# Substitutions in a nanobody against a FeoA-like domain

The starting design is a nanobody modelled against a ferrous iron transporter FeoA-like domain-containing protein from Thermodesulfobacteriota. Its CDR1, CDR2 and two framework residues cover the target's strands, while CDR3 runs along a strand edge toward the helices. All structures and binding outcomes here come from prediction, not measurement.

Target sequence: MENTHHQHLPPAFPLAMATEGESVRIVSLRQGRKIQEKLLSMGIKVNDKIEVIHRQGKGAILIAKGSNRYAFGGGMALKIEVTREN

Starting nanobody: QVQLQESGGGLVQPGGSLRLSCAASGLGGSIYYMGWFRQAPGKEREFVAMINESGSFTDYADSVKGRFTISRDNGKNTVYLQMDSLKPEDTAVYYCAAHQPLSPSSSPGENTQSWGQGTQVTVSS

Modelled complex:
Amino acid sequence: MENTHHQHLPPAFPLAMATEGESVRIVSLRQGRKIQEKLLSMGIKVNDKIEVIHRQGKGAILIAKGSNRYAFGGGMALKIEVTREN
Amino acid sequence: QVQLQESGGGLVQPGGSLRLSCAASGLGGSIYYMGWFRQAPGKEREFVAMINESGSFTDYADSVKGRFTISRDNGKNTVYLQMDSLKPEDTAVYYCAAHQPLSPSSSPGENTQSWGQGTQVTVSS
């Protein structure tokens, strides 16, 4: 079955591994439907650009999308995959 | 449910100062960040300032850096915004916000941000 959409994508990595000040783009890779529903309910979608603002201890992370701020616990930040944005 | 109550808004002349307060109460999980957003007539709500639970991290919008200072009481979920050198452009309703982390166990549609009712700040000559 060669009809896969093998694109030369930038390497994806967990949001939990992003550094403060880094801009990243959310990528949809094998994520559970519950996680995608939670992200969508916050207005966060695949292909959104976000900035990592601060990392709290225990893996928690604060991100910005435009004028909005969102906090994720460490478990959630491990399940969100991103690519570097420029 | 976290409930937020703002106070301290009012009318001041340009160059004046105000101190806003926000008290968080009610049943809720950990509050990782508290802060302030503002909304002027006809504009979208925008970020102003934020502080984490320990007070070791603060962040400010560029437009208020050097003029506004966010702080919090030890042992209380109360934050303050000291606003100095106020300008007409700072006129807005100021909302307190509390940010709780989204977890994998959260329900779809569960809010990760709680908002207060807002307090009006008017800077007018």

Numbering is sequential along each chain rather than by an antibody scheme. Binder Tyr33, Met50 and Phe57 gather around target Leu62, framework Phe37 and Phe47 lie against target Arg69, and binder Leu102 forms backbone hydrogen bonds with target Ala71 and Gly73. Each mutant is built on, and compared with, the best design so far, the incumbent.

## F57I+D59G

F57I+D59G is predicted to be severely damaging, and no reliable pose emerges. In the incumbent, CDR2's Phe57 rests on target Ile53, His54 and Leu62, while Asp59 only grazes the target. Isoleucine may cover that patch poorly, though glycine could also loosen the binder.

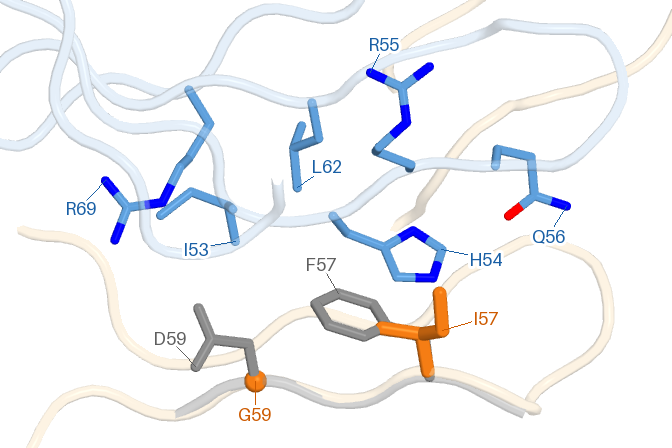
F57I+D59G laid onto the incumbent's pose near target Ile53, His54, Leu62 and Arg69, with old side chains gray, new ones orange and target residues blue. Dashes in these pictures mark polar contacts in a single prediction; a bond that most other predictions lack is treated as absent in the text.

## F57Q+T112Y

F57Q+T112Y is far inferior by the score, with no dependable placement. Glutamine puts a polar amide where the ring covered target Ile53 and Leu62. CDR3's Thr112 only brushes target Met42, and the two effects cannot be separated.

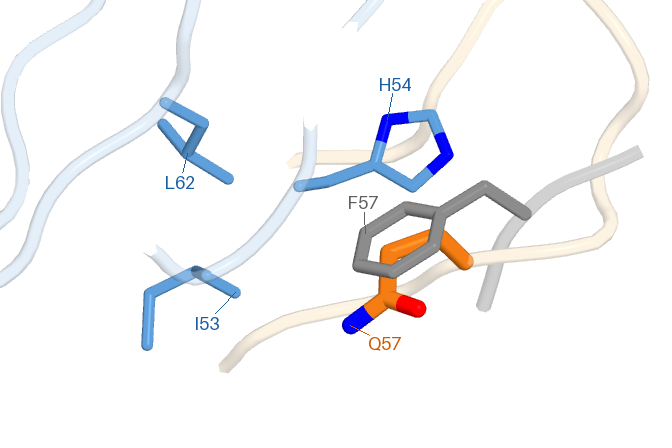
F57Q beside target Ile53, His54 and Leu62.

## Y33R+M50E+L102R+S103D

Y33R+M50E+L102R+S103D is predicted to destabilize the complex greatly, leaving its geometry uncertain. Charges replace binder Tyr33 and Met50, which pack on target Leu62, and Leu102, which packs on target Phe72 and Met76. Burying them would plausibly be costly. Binder Ser103 had a backbone hydrogen bond to target Lys38.

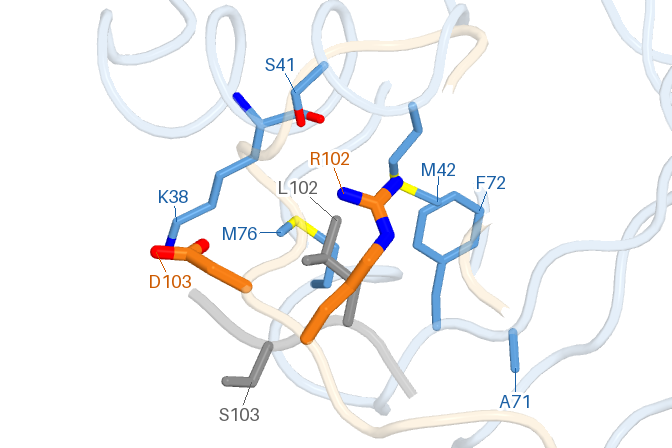
L102R+S103D laid onto the incumbent's pose near target Lys38, Phe72 and Met76.

## Y32N+L102F+S106D

Y32N+L102F+S106D is predicted to be tolerated, about level with the incumbent, which stays. Binder Phe102 keeps leucine's contacts and adds target Met42, suggesting room for a larger hydrophobe. Binder Asn32 gives up tyrosine's packing on target Ala60, and Asp106 loses serine's backbone hydrogen bond to target Lys38. Gains and losses may cancel.

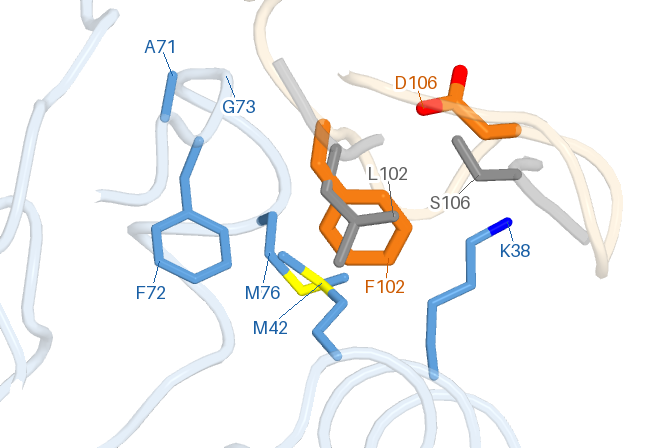
L102F+S106D among target Lys38, Met42, Phe72 and Met76.

## Y33S+F57Y+P108G+G109I

Y33S+F57Y+P108G+G109I is predicted to weaken binding sharply and cannot be placed reliably. Binder Tyr33 hydrogen-bonds to target His54 and packs on Gln56, Leu62 and Ala71, a span serine is too short to cover. The neighbouring Phe57 gains a hydroxyl, while the CDR3 substitutions affect residues with little or no contact.

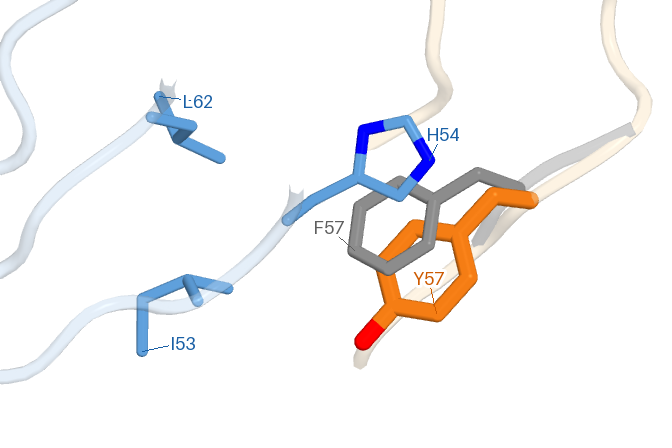
F57Y laid onto the incumbent's pose beside target Ile53, His54 and Leu62.

## Y33N+M50F+H99D

Y33N+M50F+H99D is predicted to be highly damaging, with no trustworthy pose. Asparagine removes binder Tyr33's ring, and a rigid phenylalanine may not fit where Met50 meets target Leu62 and Arg69. Binder His99 had only glancing contact with target Arg69 and Ala71.

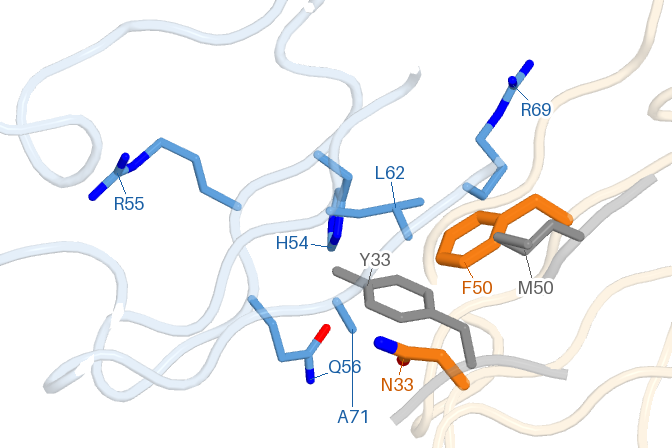
Y33N+M50F laid onto the incumbent's pose near target His54, Leu62 and Arg69.

## F57L+Q113P

By the score, F57L+Q113P is greatly inferior, and its pose is unresolved. Leucine keeps position 57 hydrophobic but lacks a flat face. Proline removes the side chain of binder Gln113, which hydrogen-bonds to the backbone of target Arg69. Either change could be responsible.

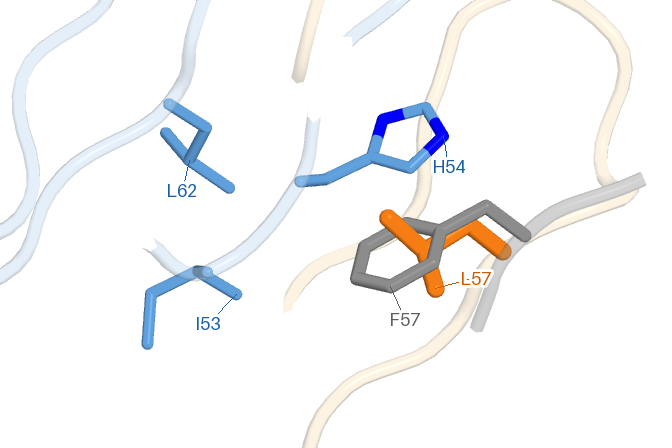
F57L next to target Ile53, His54 and Leu62.

## F57D+Q113Y

F57D+Q113Y is predicted to destabilize the complex severely, with no credible arrangement. Aspartate brings charge to the largely nonpolar patch under binder Phe57, and tyrosine may be unable to reproduce Gln113's hydrogen bond.

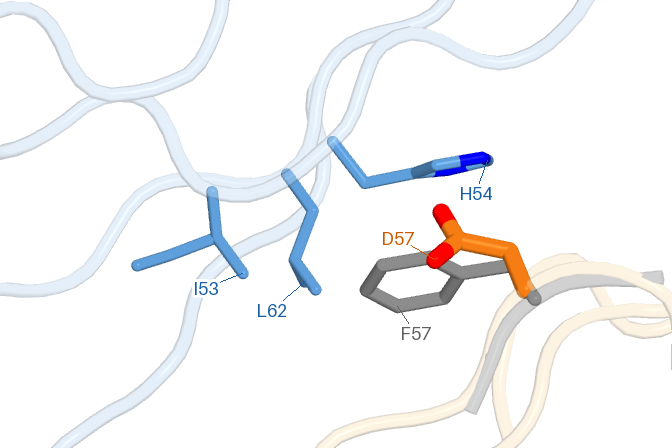
F57D laid onto the incumbent's pose at target Ile53, His54 and Leu62.

## L102I+S107L+P108L

L102I+S107L+P108L is predicted to strengthen binding and becomes the incumbent. Binder positions 107 and 108 previously made little or no contact. Now Leu107 packs on target Lys38, Leu39 and Met42, and Leu108 on Lys34 and Ile35. Binder Ile102 keeps the backbone hydrogen bonds and trades target Lys38 for Tyr70 and Ala71. New hydrophobic coverage of the helix probably outweighs binder Pro104's lost packing on target Gly75 and Lys79.

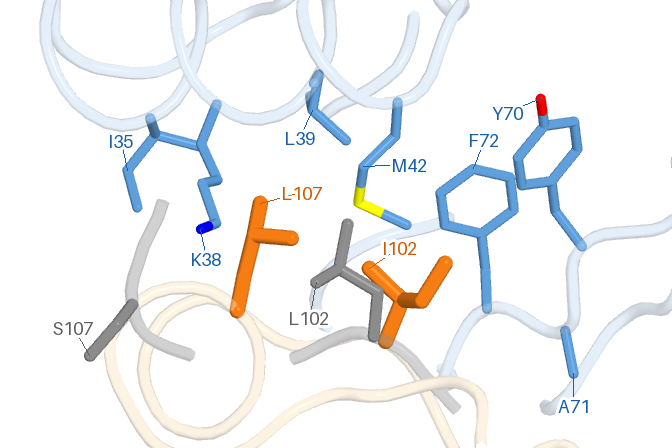
L102I+S107L with target Lys38, Leu39, Met42, Tyr70 and Phe72.

## Y32P+F57Y+L107S

Y32P+F57Y+L107S is predicted to weaken binding greatly, and no pose is convincing. Serine removes the new leucine from the target helix, proline replaces a ring lying on target Ala60 and Ala71, and binder Phe57 is altered again. No single cause is isolated.

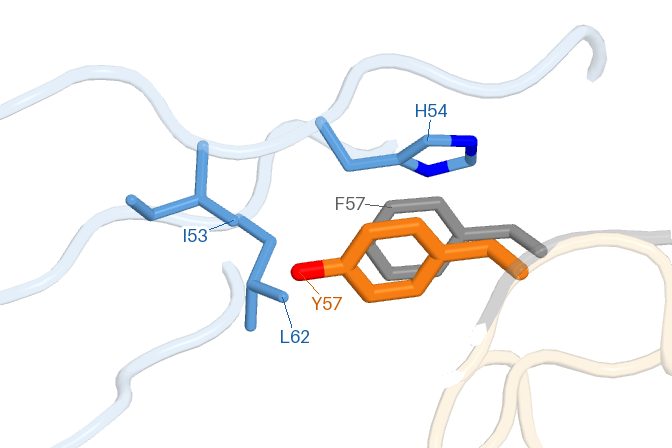
F57Y by target Ile53, His54 and Leu62.

## E53D+H99F

E53D+H99F is predicted to be strongly advantageous and is carried forward. Binder Asp53 keeps glutamate's hydrogen bond to target Gln56. Binder Phe99 still packs on target Arg69 but loses the backbone hydrogen bond histidine made in the incumbent. Binder Phe47 gains a backbone hydrogen bond to target Ser67, Tyr33 regains packing on target Gln56, and target Met42 passes from binder Leu107 to Ile102. A nonpolar ring may suit the arginine better, though these contacts do not fully explain so large a gain.

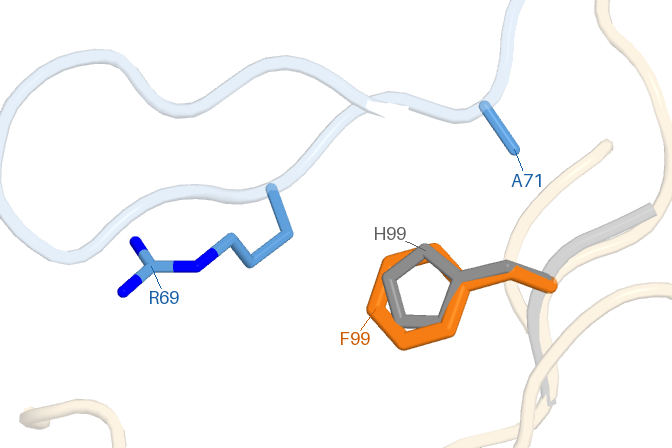
H99F beside target Arg69 and Ala71.

## Y32M+Q100L+S103D+P104A

Y32M+Q100L+S103D+P104A is superior by the score and takes over as incumbent. Binder Met32 packs on target Gln56 and Ala60 as tyrosine did, and positions 100 and 103 remain marginal. Binder Ala104 meets target Ile35 where proline met Met76, and Tyr33 loses its packing on target Gln56. CDR3 may settle differently against the helix, but the contacts offer no clear cause.

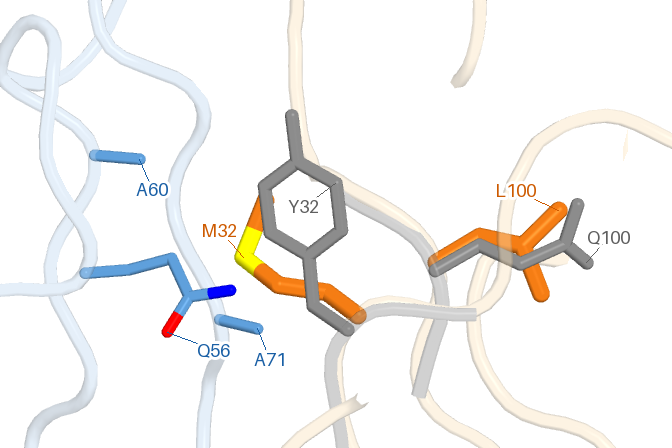
Y32M+Q100L near target Gln56, Ala60 and Ala71.

## F57Y+D103V+L107V

F57Y+D103V+L107V is predicted to weaken binding. Binder Tyr57 keeps target His54 but loses Ile53 and Leu62, and the shorter Val107 keeps target Ile35 and Lys38 but loses Leu39 and Met76. Val103 stays peripheral. Binder Phe47's hydrogen bond also goes, and a new salt bridge from binder Asp59 to target Arg69 apparently does not compensate.

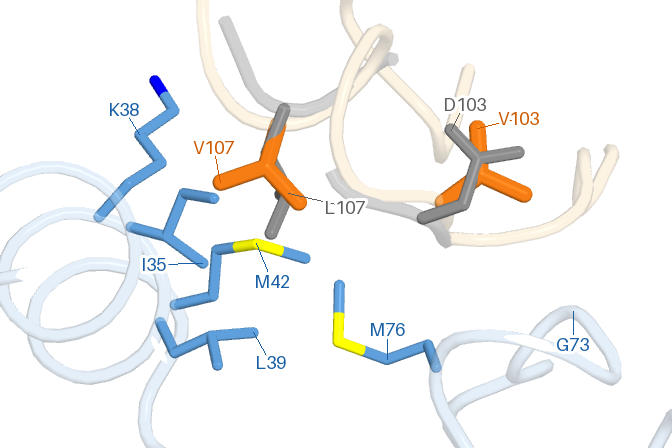
L107V+D103V near target Ile35, Lys38, Leu39 and Met76.

## Y33I+F99T+I102L+D103V

Y33I+F99T+I102L+D103V is predicted to be very damaging and yields no reliable pose. The binder loses the rings that meet target His54 and Arg69. These seem likelier causes than the marginal position 103 or Leu102, which the starting design accommodates.

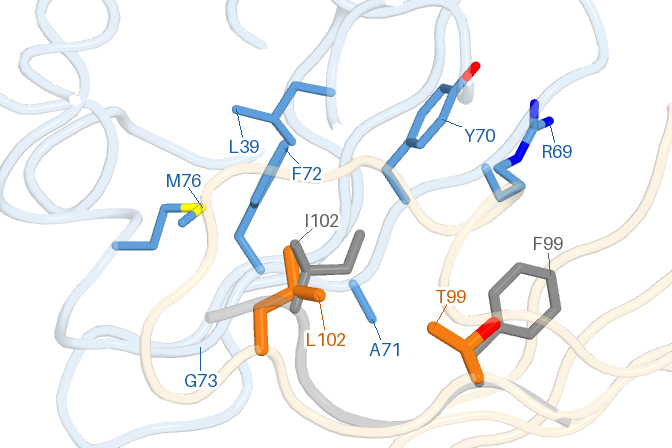
I102L+F99T laid onto the incumbent's pose near target Arg69, Tyr70, Ala71 and Phe72.

## D59Q+P101H

D59Q+P101H is far inferior by the score, although both positions gain contacts. Binder Gln59 hydrogen-bonds to target Arg69 and His101 packs on target Gly73. However, binder Phe57 loses target Leu62, and Leu107 loses target Met76. Removing proline may relax a useful CDR3 shape, with peripheral contacts gained at the expense of central ones.

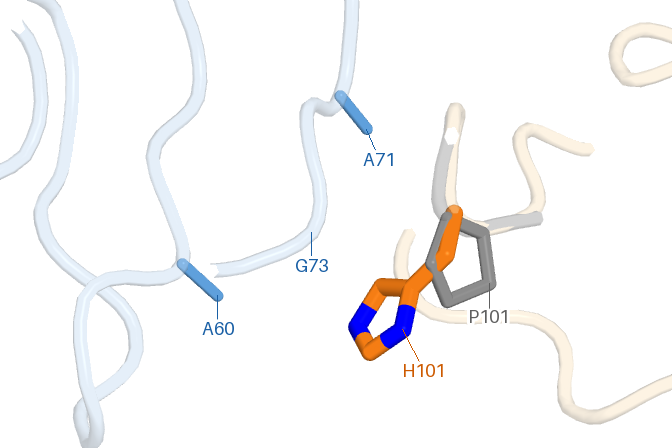
P101H beside target Ala60, Ala71 and Gly73.

## Y33W+F57I+D59E+D103W

Y33W+F57I+D59E+D103W is predicted to destabilize the complex heavily, leaving no dependable pose. Binder positions 59 and 103 had little contact, but both aromatics on target His54 and Leu62 change together. Tryptophan lacks tyrosine's hydroxyl and may be too bulky.

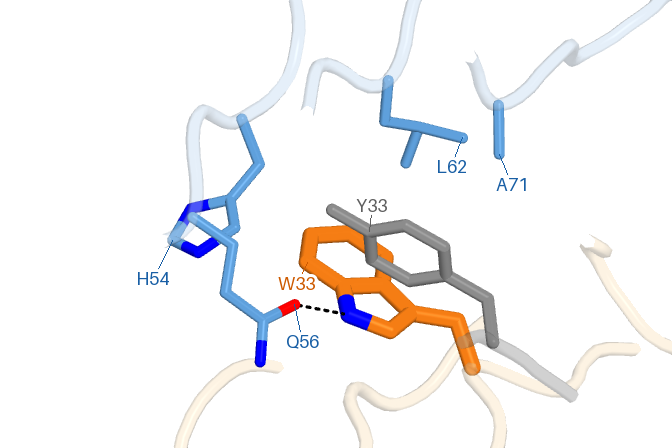
Y33W laid onto the incumbent's pose among target His54, Gln56, Leu62 and Ala71.

## The final design and what the target favors

The best design carries Y32M+E53D+H99F+Q100L+L102I+S103D+P104A+S107L+P108L. It is far superior to the start by the score, and its interface is predicted with confidence.

Final nanobody: QVQLQESGGGLVQPGGSLRLSCAASGLGGSIMYMGWFRQAPGKEREFVAMINDSGSFTDYADSVKGRFTISRDNGKNTVYLQMDSLKPEDTAVYYCAAFLPIDASSLLGENTQSWGQGTQVTVSS

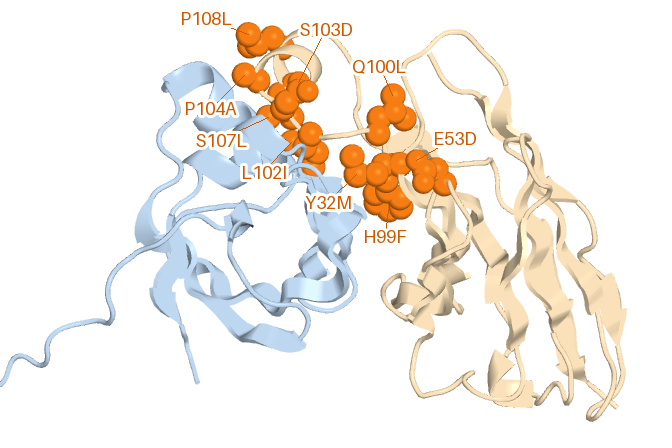
The final complex, with the target pale blue, the binder pale orange and side chains that differ from the start as orange spheres.

On the target's strands, the predictions favor keeping binder Tyr33 and Phe57 over His54 and Leu62, with Met50 alongside. Every mutant that changes these fares worse, though always with other substitutions present. Target Arg69 appears to suit aromatic packing from binder Phe37, Phe47 and Phe99, plus Gln113's hydrogen bond to its backbone. Target Gln56 takes polar partners, binder Asn52 and Asp53.

Toward the helices, the predictions favor a hydrophobe at binder position 102 with its backbone bonded to target Ala71 and Gly73, and leucines at 107 and 108 covering target Ile35, with Leu107 also reaching Lys38, Leu39 and Met76. They argue against charges at the packed positions, smaller side chains at 107, and peripheral contacts that come at the cost of hydrophobic packing.